# Shaping a nanobody against the tyrosine-protein kinase CpsD

Target, CpsD: MAKNNKRGTETKPVSLITLIDKSSPISEQYRTIRTNIQFASTVDHEIKTIVVTSSGAGEGKSTTAANLAVVFANAGQRVLLVDADLRKPTVHKTFHLQNNVGFSNLLSTKETMSNVIQASVVPNLSLLTSGPKPPNPSELLSTARMDQLIRELRGAFDLVIFDMPPIVQVTDAQIMASKVDGTMLVVREDVSSKDAVVKAQKLLQMVNANILGAIYHGTKNAVDQGYYYYGS

Starting nanobody: QVQLQESGGGLVQAGGSLRLSCAASGSISSIYAFGWYRQAPGKLRELVAAIGENGYTIYADSVKGRFTISRDNAKNTVYLQMNSLKAEDTAVYYCNAQRLVGPIQENYWGQGTQVTVSS

Here is the predicted structure of the unmutated complex.
């Protein structure tokens, strides 16, 4: 079977509204979220590593992670966006980057940060794509090597954002939430069930994750469109 | 380590065209991306266009279809062709270059060039 249709079966790039339409109300909401996270970050309890996850698929977690990374970078922080959705990666497509080496290689081989972290066209924003899909993603995230990598990334960047798969589908996000400074939960009103949101919250609580808040996407009315931040 | 020098700004009537240029010098072999940004008084600095090492481009929605970014690697120069100019395009336009040094992204900015679109 001949096939040149490599894009017909997998993930799509996400919209970078904060980059292409900086004045939009949605972009203002991301800047409000940035401000709230900055106020939650103190000298004694600095928030430098953030997991972004969702209760279920299709709720906008990758869009949220990418746009949050852009607004922090626009504020002058050195930001790394890590595609830690090793199962359905989007970052390399969104930023038009190669994905032959990346995050999975840093965890499973002797590869170095300088060889795998890529620049972006957005000032102050660096990218770590997922790399090849490993056979056991959650096992890689549970290793001492993951803990060491988090420490190295904290030293190199002002903020590290991990784009994670939905927390109710696989354990990846729960594992990472136990290791990072804060977690953001993305909810889409017409997609998320209350049961899935409650389960996601419980999974995060089980590992004593620092839930920074939830980001709600409106669905149908202009009044309901936007991102809302609710700190715990 | 990277110096950026913009040129090509000025006064132009609505509907007209300008071409901005930005020449890079210094440690230019590690430059990954160039961009054009603009800032009008009282407004945030915003993306106009960016171009990566492999030629891919991103445009702000407000300029898509009217502006074209390009780069000439032999001259280490990035260009912004601005067509069908509107009063709302009036701003100081800044050139940006990005260098990757190990895992750290470094930014360099020009001093800016004024573009004024008159009705």
């Amino acid at each position: 079977m001949a096939k040149n249709n490599k894009r017909g079966t997998e993930t799509k790039p996400v919209s970078l509204i904060t980059l292409i339409d900086k004045s939009s109300p949605i972009s203002e909401q991301y800047r409000t979220i940035r401000t709230n996270i900055q106020f939650a970050s103190t000298v004694d309890h600095e928030i430098k590593t953030i997991v972004v996850t969702s209760s279920g698929a299709g709720e906008g977690k990758s869009t949220t992670a990418a746009n949050l990374a852009v607004v922090f970078a626009n504020a002058g922080q050195r930001v790394l966006l890590v595609d830690a959705d090793l199962r359905k990666p989007t970052v390399h497509k969104t930023f038009h980057l190669q994905n032959n080496v990346g995050f999975s290689n840093l965890l499973s081989t002797k590869e170095t940060m300088s060889n795998v972290i890529q620049a972006s066209v957005v000032p102050n924003l660096s990218l770590l794509t997922s790399g090849p899909k490993p056979p056991n993603p959650s096992e890689l995230l549970s290793t001492a090597r993951m803990d060491q990598l988090i420490r190295e990334l904290r030293g190199a960047f002002d903020l590290v954002i991990f784009d994670m798969p939905p927390i109710v589908q696989v354990t990846d996000a729960q594992i990472m939430a136990s290791k990072v400074d804060g977690t953001m939960l993305v909810v889409r009103e017409d997609v998320s069930s209350k049961d899935a949101v409650v389960k996601a919250q419980k999974l995060l609580q089980m590992v004593n994750a620092n839930i920074l808040g939830a980001i709600y996407h409106g669905t149908k009315n202009a009044v309901d469109q936007g991102y809302y931040y609710y700190g715990s | 380590q990277v110096q950026l020098q913009e040129s090509g700004g000025g006064l132009v009537q609505a509907g007209g065209s300008l071409r901005l240029s930005c020449a890079a010098s210094g440690s230019i072999s590690s430059i990954y991306a160039f961009g054009w940004y603009r800032q009008a008084p009282g407004k945030l600095r915003e993306l106009v266009a960016a171009i990566g090492e492999n030629g891919y481009t991103i445009y702000a929605d407000s300029v898509k279809g009217r502006f074209t970014i390009s780069r000439d690697n032999a001259k280490n120069t990035v260009y912004l062709q601005m067509n069908s100019l509107k009063a709302e395009d009036t701003a100081v336009y800044y050139c940006n270059a990005q260098r990757l040094v190990g895992p750290i992204q470094e930014n360099y900015w020009g001093q800016g060039t004024q573009v004024t679109v008159s009705s």

The site is mostly loop, centred on target residues Ala119 to Asn124, where the nanobody's three binding loops, CDR1 to CDR3, converge. CDR2 also reaches target His96, while the nanobody's framework lies against target Leu19 to Lys22. Numbering is sequential along each chain and follows no antibody scheme. All structures and outcomes here are computed, not measured.

## Trial 1: tyrosine 56 to isoleucine

Binder Tyr56, in CDR2, rests against target His96. With isoleucine in its place, the binder likely ranks far below the starting design. The variant has no reliable pose, so we can only infer that a branched aliphatic group is a poor stand-in for a flat ring. Tyr56 stays.

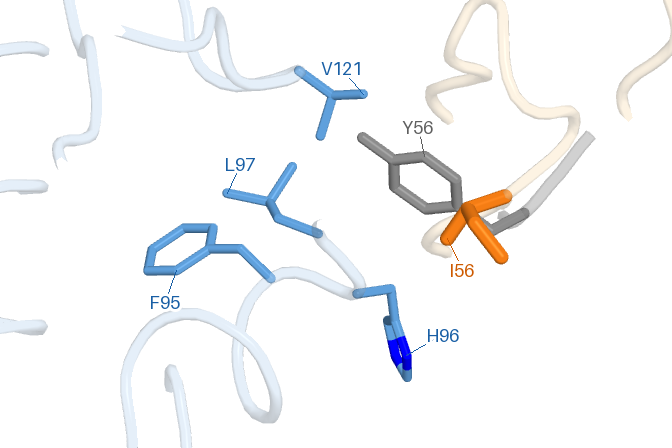
Tyrosine 56 (gray) to isoleucine (orange), with target Phe95, His96, Leu97 and Val121 in blue. Only one of the repeated predictions is pictured each time, with dashes for its possible hydrogen bonds; a bond that most other predictions lack is treated as absent in the text.

## Trial 2: proline 103 to leucine

Binder Pro103, in CDR3, touches target Ser114. The prediction places leucine above the starting design, and the substitution is carried forward. Leu103 keeps that contact and also reaches target Met113 and Ile117, suggesting that its longer side chain covers hydrophobic surface that proline leaves open.

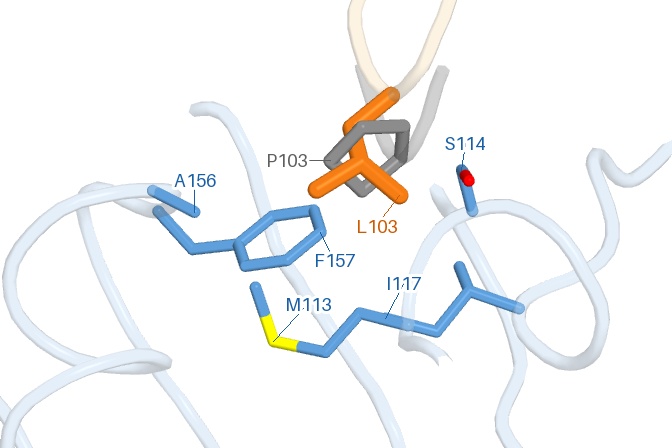
Proline 103 to leucine, with target Met113, Ser114, Ile117 and Phe157.

## Trial 3: tyrosine 56 to asparagine

A small polar amide replaces the binder ring next to target His96. This probably leaves the nanobody binding far less tightly than the best design so far, and it is dropped. No dependable complex emerges. Asparagine can form hydrogen bonds, but may offer too little surface to the histidine.

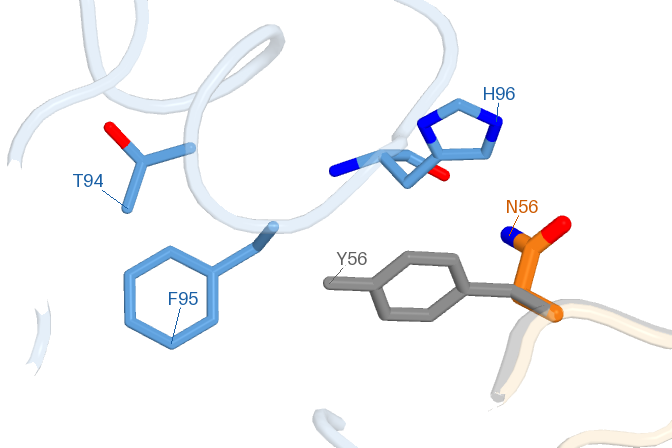
Tyrosine 56 to asparagine, overlaid on the earlier pose, with target Thr94, Phe95 and His96.

## Trial 4: glutamine 98 to arginine

Binder Gln98, in CDR3, hydrogen-bonds to the backbone of target Val121 and leans on Pro123. Modelled with the target, the arginine variant seems a much weaker binder, so glutamine remains. Its placement is uncertain, but a longer, charged side chain may not fit so close to the target loop.

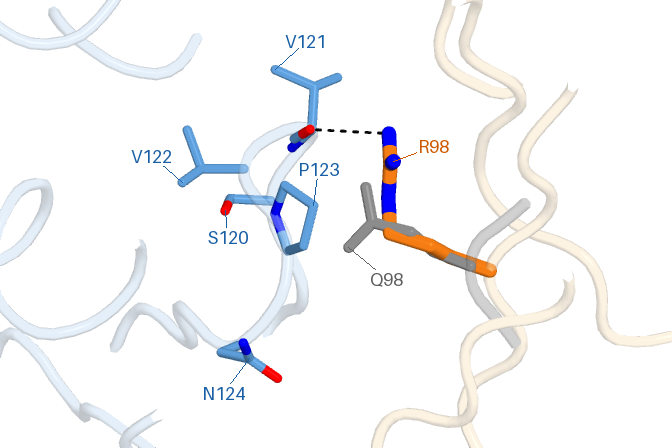
Glutamine 98 to arginine, with target Ser120 to Asn124.

## Trial 5: isoleucine 58 to tyrosine

Binder Ile58, in CDR2, sits against target Leu19 and Ile20. Tyrosine probably makes a far worse binder than the best design so far and is set aside. With no trustworthy pose to inspect, one plausible explanation is that a long, rigid ring crowds this aliphatic patch.

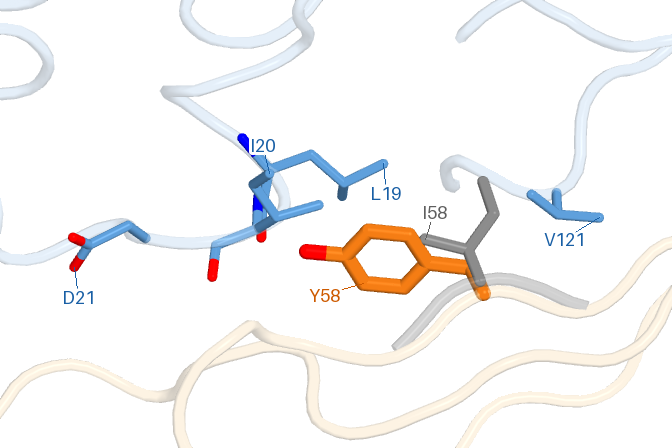
Isoleucine 58 to tyrosine, overlaid on the earlier pose, with target Leu19, Ile20, Asp21 and Val121.

## Trial 6: tyrosine 56 to tryptophan and asparagine 107 to tryptophan

Binder Tyr56 contacts target His96, while binder Asn107, in CDR3, touches target Pro123 and hydrogen-bonds to Asn124. With both tryptophans, the binder likely ranks far below the best design so far, and neither is kept. The variant cannot be placed with confidence. Trading a small hydrogen-bonding amide for a bulky ring could be costly, but this trial cannot separate the two substitutions.

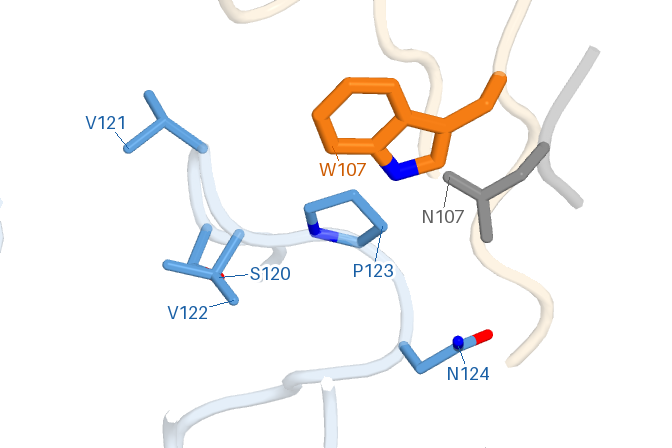
Asparagine 107 to tryptophan, with target Ser120 to Asn124.

## Trial 7: glutamine 105 to isoleucine

Binder Gln105, in CDR3, hydrogen-bonds to the target backbone at Ser120, Val122 and Leu125, and touches Asn124. The calculation puts isoleucine far below the best design so far, so glutamine stays. The pose is unresolved, but isoleucine's side chain cannot form hydrogen bonds, which probably accounts for the loss.

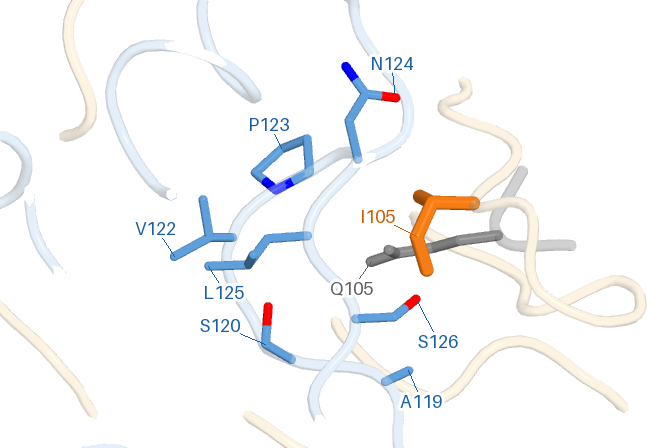
Glutamine 105 to isoleucine, overlaid on the earlier pose, with target Ser120, Val122, Asn124 and Leu125.

## Trial 8: tyrosine 56 to arginine

The binder ring beside target His96 gives way to a long, positively charged side chain. Binding is expected to be far weaker than in the best design so far, and the substitution is discarded. No convincing arrangement is found. Arginine can stack on rings, but its flexibility or charge may suit this spot poorly.

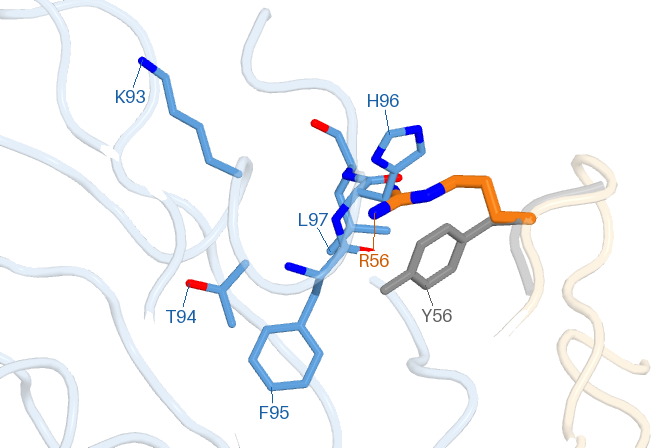
Tyrosine 56 to arginine, overlaid on the earlier pose, with target Lys93 to Leu97.

## Trial 9: glutamine 105 to proline

Proline replaces the binder amide that bonds to the backbone of target Ser120, Val122 and Leu125. In the model, this variant seems a much weaker binder than the best design so far, and it is not kept. Its contacts are uncertain. Proline removes the side-chain hydrogen bonds and may also distort CDR3.

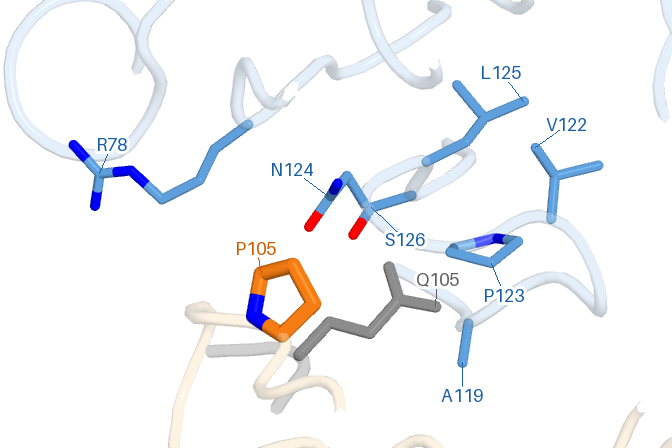
Glutamine 105 to proline, with target Ala119 and Val122 to Ser126.

## Trial 10: glycine 52 to methionine

Binder Gly52, in CDR2, only grazes target Val121. Methionine probably makes a better binder, and it joins Leu103 in the best design so far. Met52 settles against Val121, although binder Ala33 loses its contact with that valine. The flexible, nonpolar side chain likely fills space that glycine leaves empty.

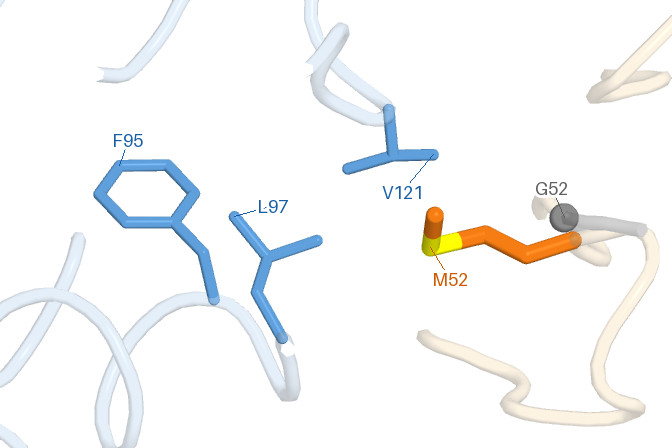
Glycine 52 to methionine, with target Phe95, Leu97 and Val121.

## Trial 11: tyrosine 56 to proline

Binder Tyr56 still lies against target His96. With proline there, the binder likely ranks far below the best design so far, so tyrosine is retained. Pro56 also touches His96, but binder Ile58 loses contact with target Ile20. Proline may both supply less surface and shift the neighbouring backbone.

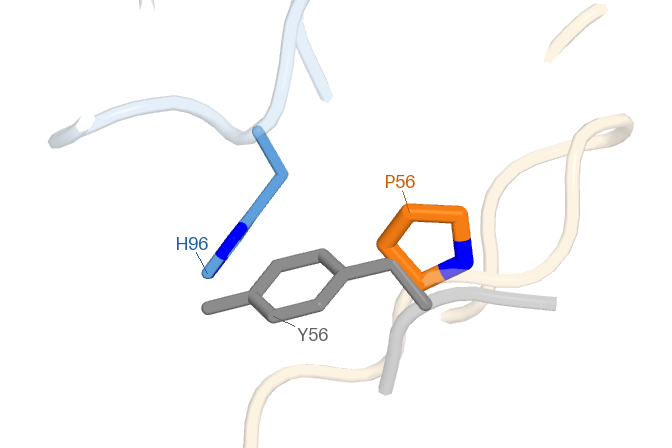
Tyrosine 56 to proline, with target His96.

## Trial 12: tyrosine 56 to leucine

Leucine now replaces the binder ring facing target His96. The prediction places it far below the best design so far, and it is dropped. Leu56 still meets His96, and binder Met52 even gains a contact with target Ser120, so the contacts alone do not explain the result. Aromatic shape may matter more here than hydrophobicity.

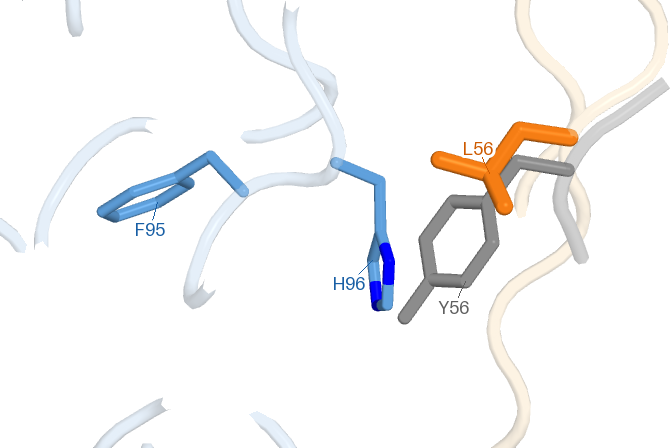
Tyrosine 56 to leucine, with target Phe95 and His96.

## Trial 13: glutamine 105 to leucine

In the best design so far, binder Gln105 touches target Asn124 and hydrogen-bonds to the backbone of Asn124 and Leu125. Leucine probably leaves the nanobody binding far less tightly and is rejected. It nestles among target Ala119, Asn124, Leu125 and Ser126, but the hydrogen bonds are gone. Nonpolar packing apparently cannot compensate for leaving polar backbone groups without a partner.

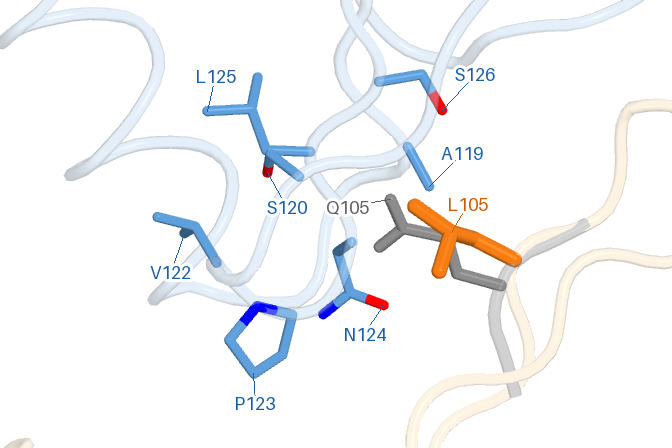
Glutamine 105 to leucine, with target Ala119, Asn124, Leu125 and Ser126.

## Trial 14: tyrosine 32 to aspartate and tyrosine 56 to tryptophan

Binder Tyr32, in CDR1, touches target Ala119 and hydrogen-bonds to the backbone of Ser120, while binder Tyr56 contacts target His96. Modelled in the complex, the double variant seems a stronger binder than the best design so far, and both substitutions are carried forward.

Asp32 keeps the Ala119 contact but loses the hydrogen bond. Trp56 spreads across target Phe95, His96 and Val121 and hydrogen-bonds to His96. Elsewhere, binder Ala33 regains target Val121, and target Ser120 gains a contact from binder Met52 and a backbone hydrogen bond from binder Gln105. Binder Ile58 parts from target Val121, and Gln105 no longer presses on target Asn124.

The larger ring is a plausible source of the gain, though neither substitution is tested alone. The result also suggests that tryptophan at position 107 is the liability in trial 6.

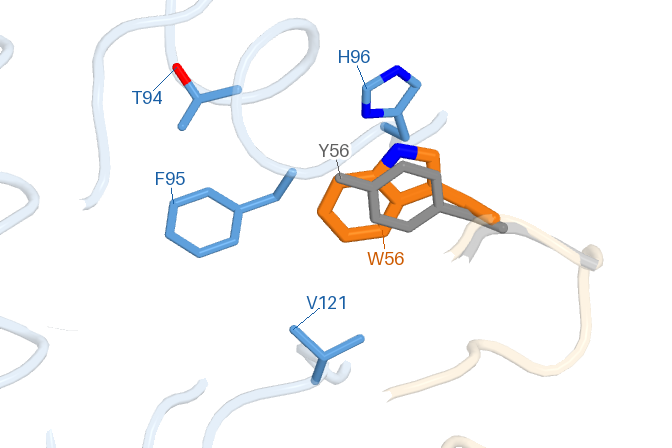
Tyrosine 56 to tryptophan, with target Thr94, Phe95, His96 and Val121.

## Trial 15: methionine 52 to leucine and isoleucine 104 to glutamate

Binder Met52 touches target Ser120 and Val121, and binder Ile104, in CDR3, lies against target Arg78 and Phe157. Together the substitutions are probably neutral, so the best design so far stands.

Leu52 keeps only Val121, and Glu104 exchanges packing for a salt bridge with Arg78. Binder Gln105 regains target Asn124 but loses its Ala119 contact and its bond to the Ser120 backbone. Gains and losses may cancel, or each substitution may matter little.

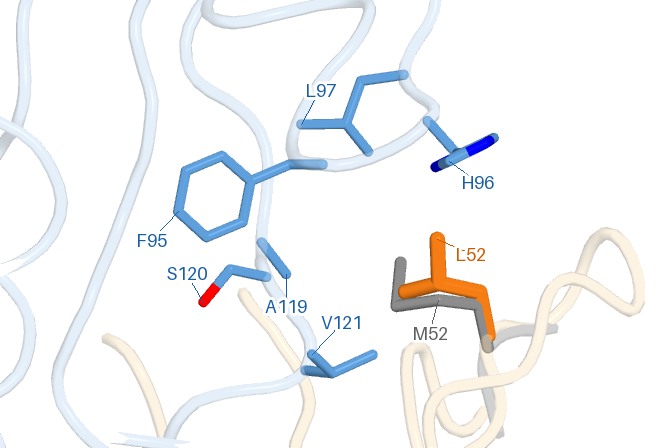
Methionine 52 to leucine, with target Phe95, His96, Ser120 and Val121.

## What the predictions favor

The best design overall carries Asp32, Met52, Trp56 and Leu103. It is predicted to bind far better than the starting nanobody, and its interface is modelled with confidence.

Final nanobody: QVQLQESGGGLVQAGGSLRLSCAASGSISSIDAFGWYRQAPGKLRELVAAIMENGWTIYADSVKGRFTISRDNAKNTVYLQMNSLKAEDTAVYYCNAQRLVGLIQENYWGQGTQVTVSS

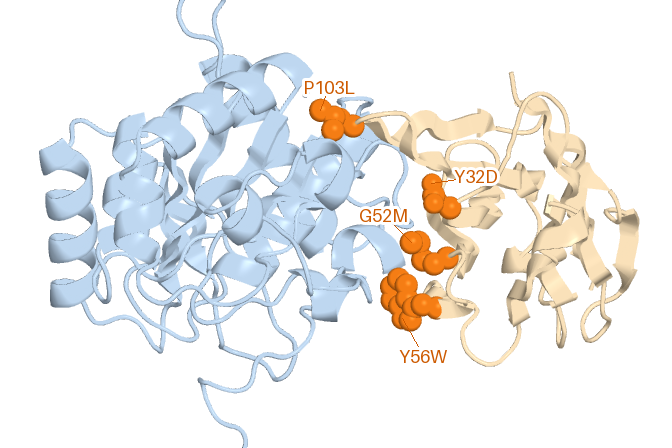
The final complex, with the target in pale blue, the binder in pale orange and the substituted side chains as orange spheres.

Along the target loop from Ser120 to Leu125, the predictions favor amides that can form hydrogen bonds. The clearest case is binder Gln105, with less evidence for Gln98 and Asn107. They disfavor isoleucine, leucine or proline at 105, arginine at 98 and, tentatively, tryptophan at 107.

Around that polar core, they favor well-fitted nonpolar side chains on the binder: leucine at 103 near target Met113, methionine or perhaps leucine at 52 over target Val121, and isoleucine rather than tyrosine at 58 beside target Ile20. A salt bridge from binder position 104 shows no net benefit in the one pairing tried, and the contribution of Asp32 is unresolved.

Against target His96, the predictions favor an aromatic ring at binder position 56, either tyrosine or, alongside Asp32, tryptophan. Isoleucine, leucine, proline, asparagine and arginine are all predicted to weaken binding greatly there.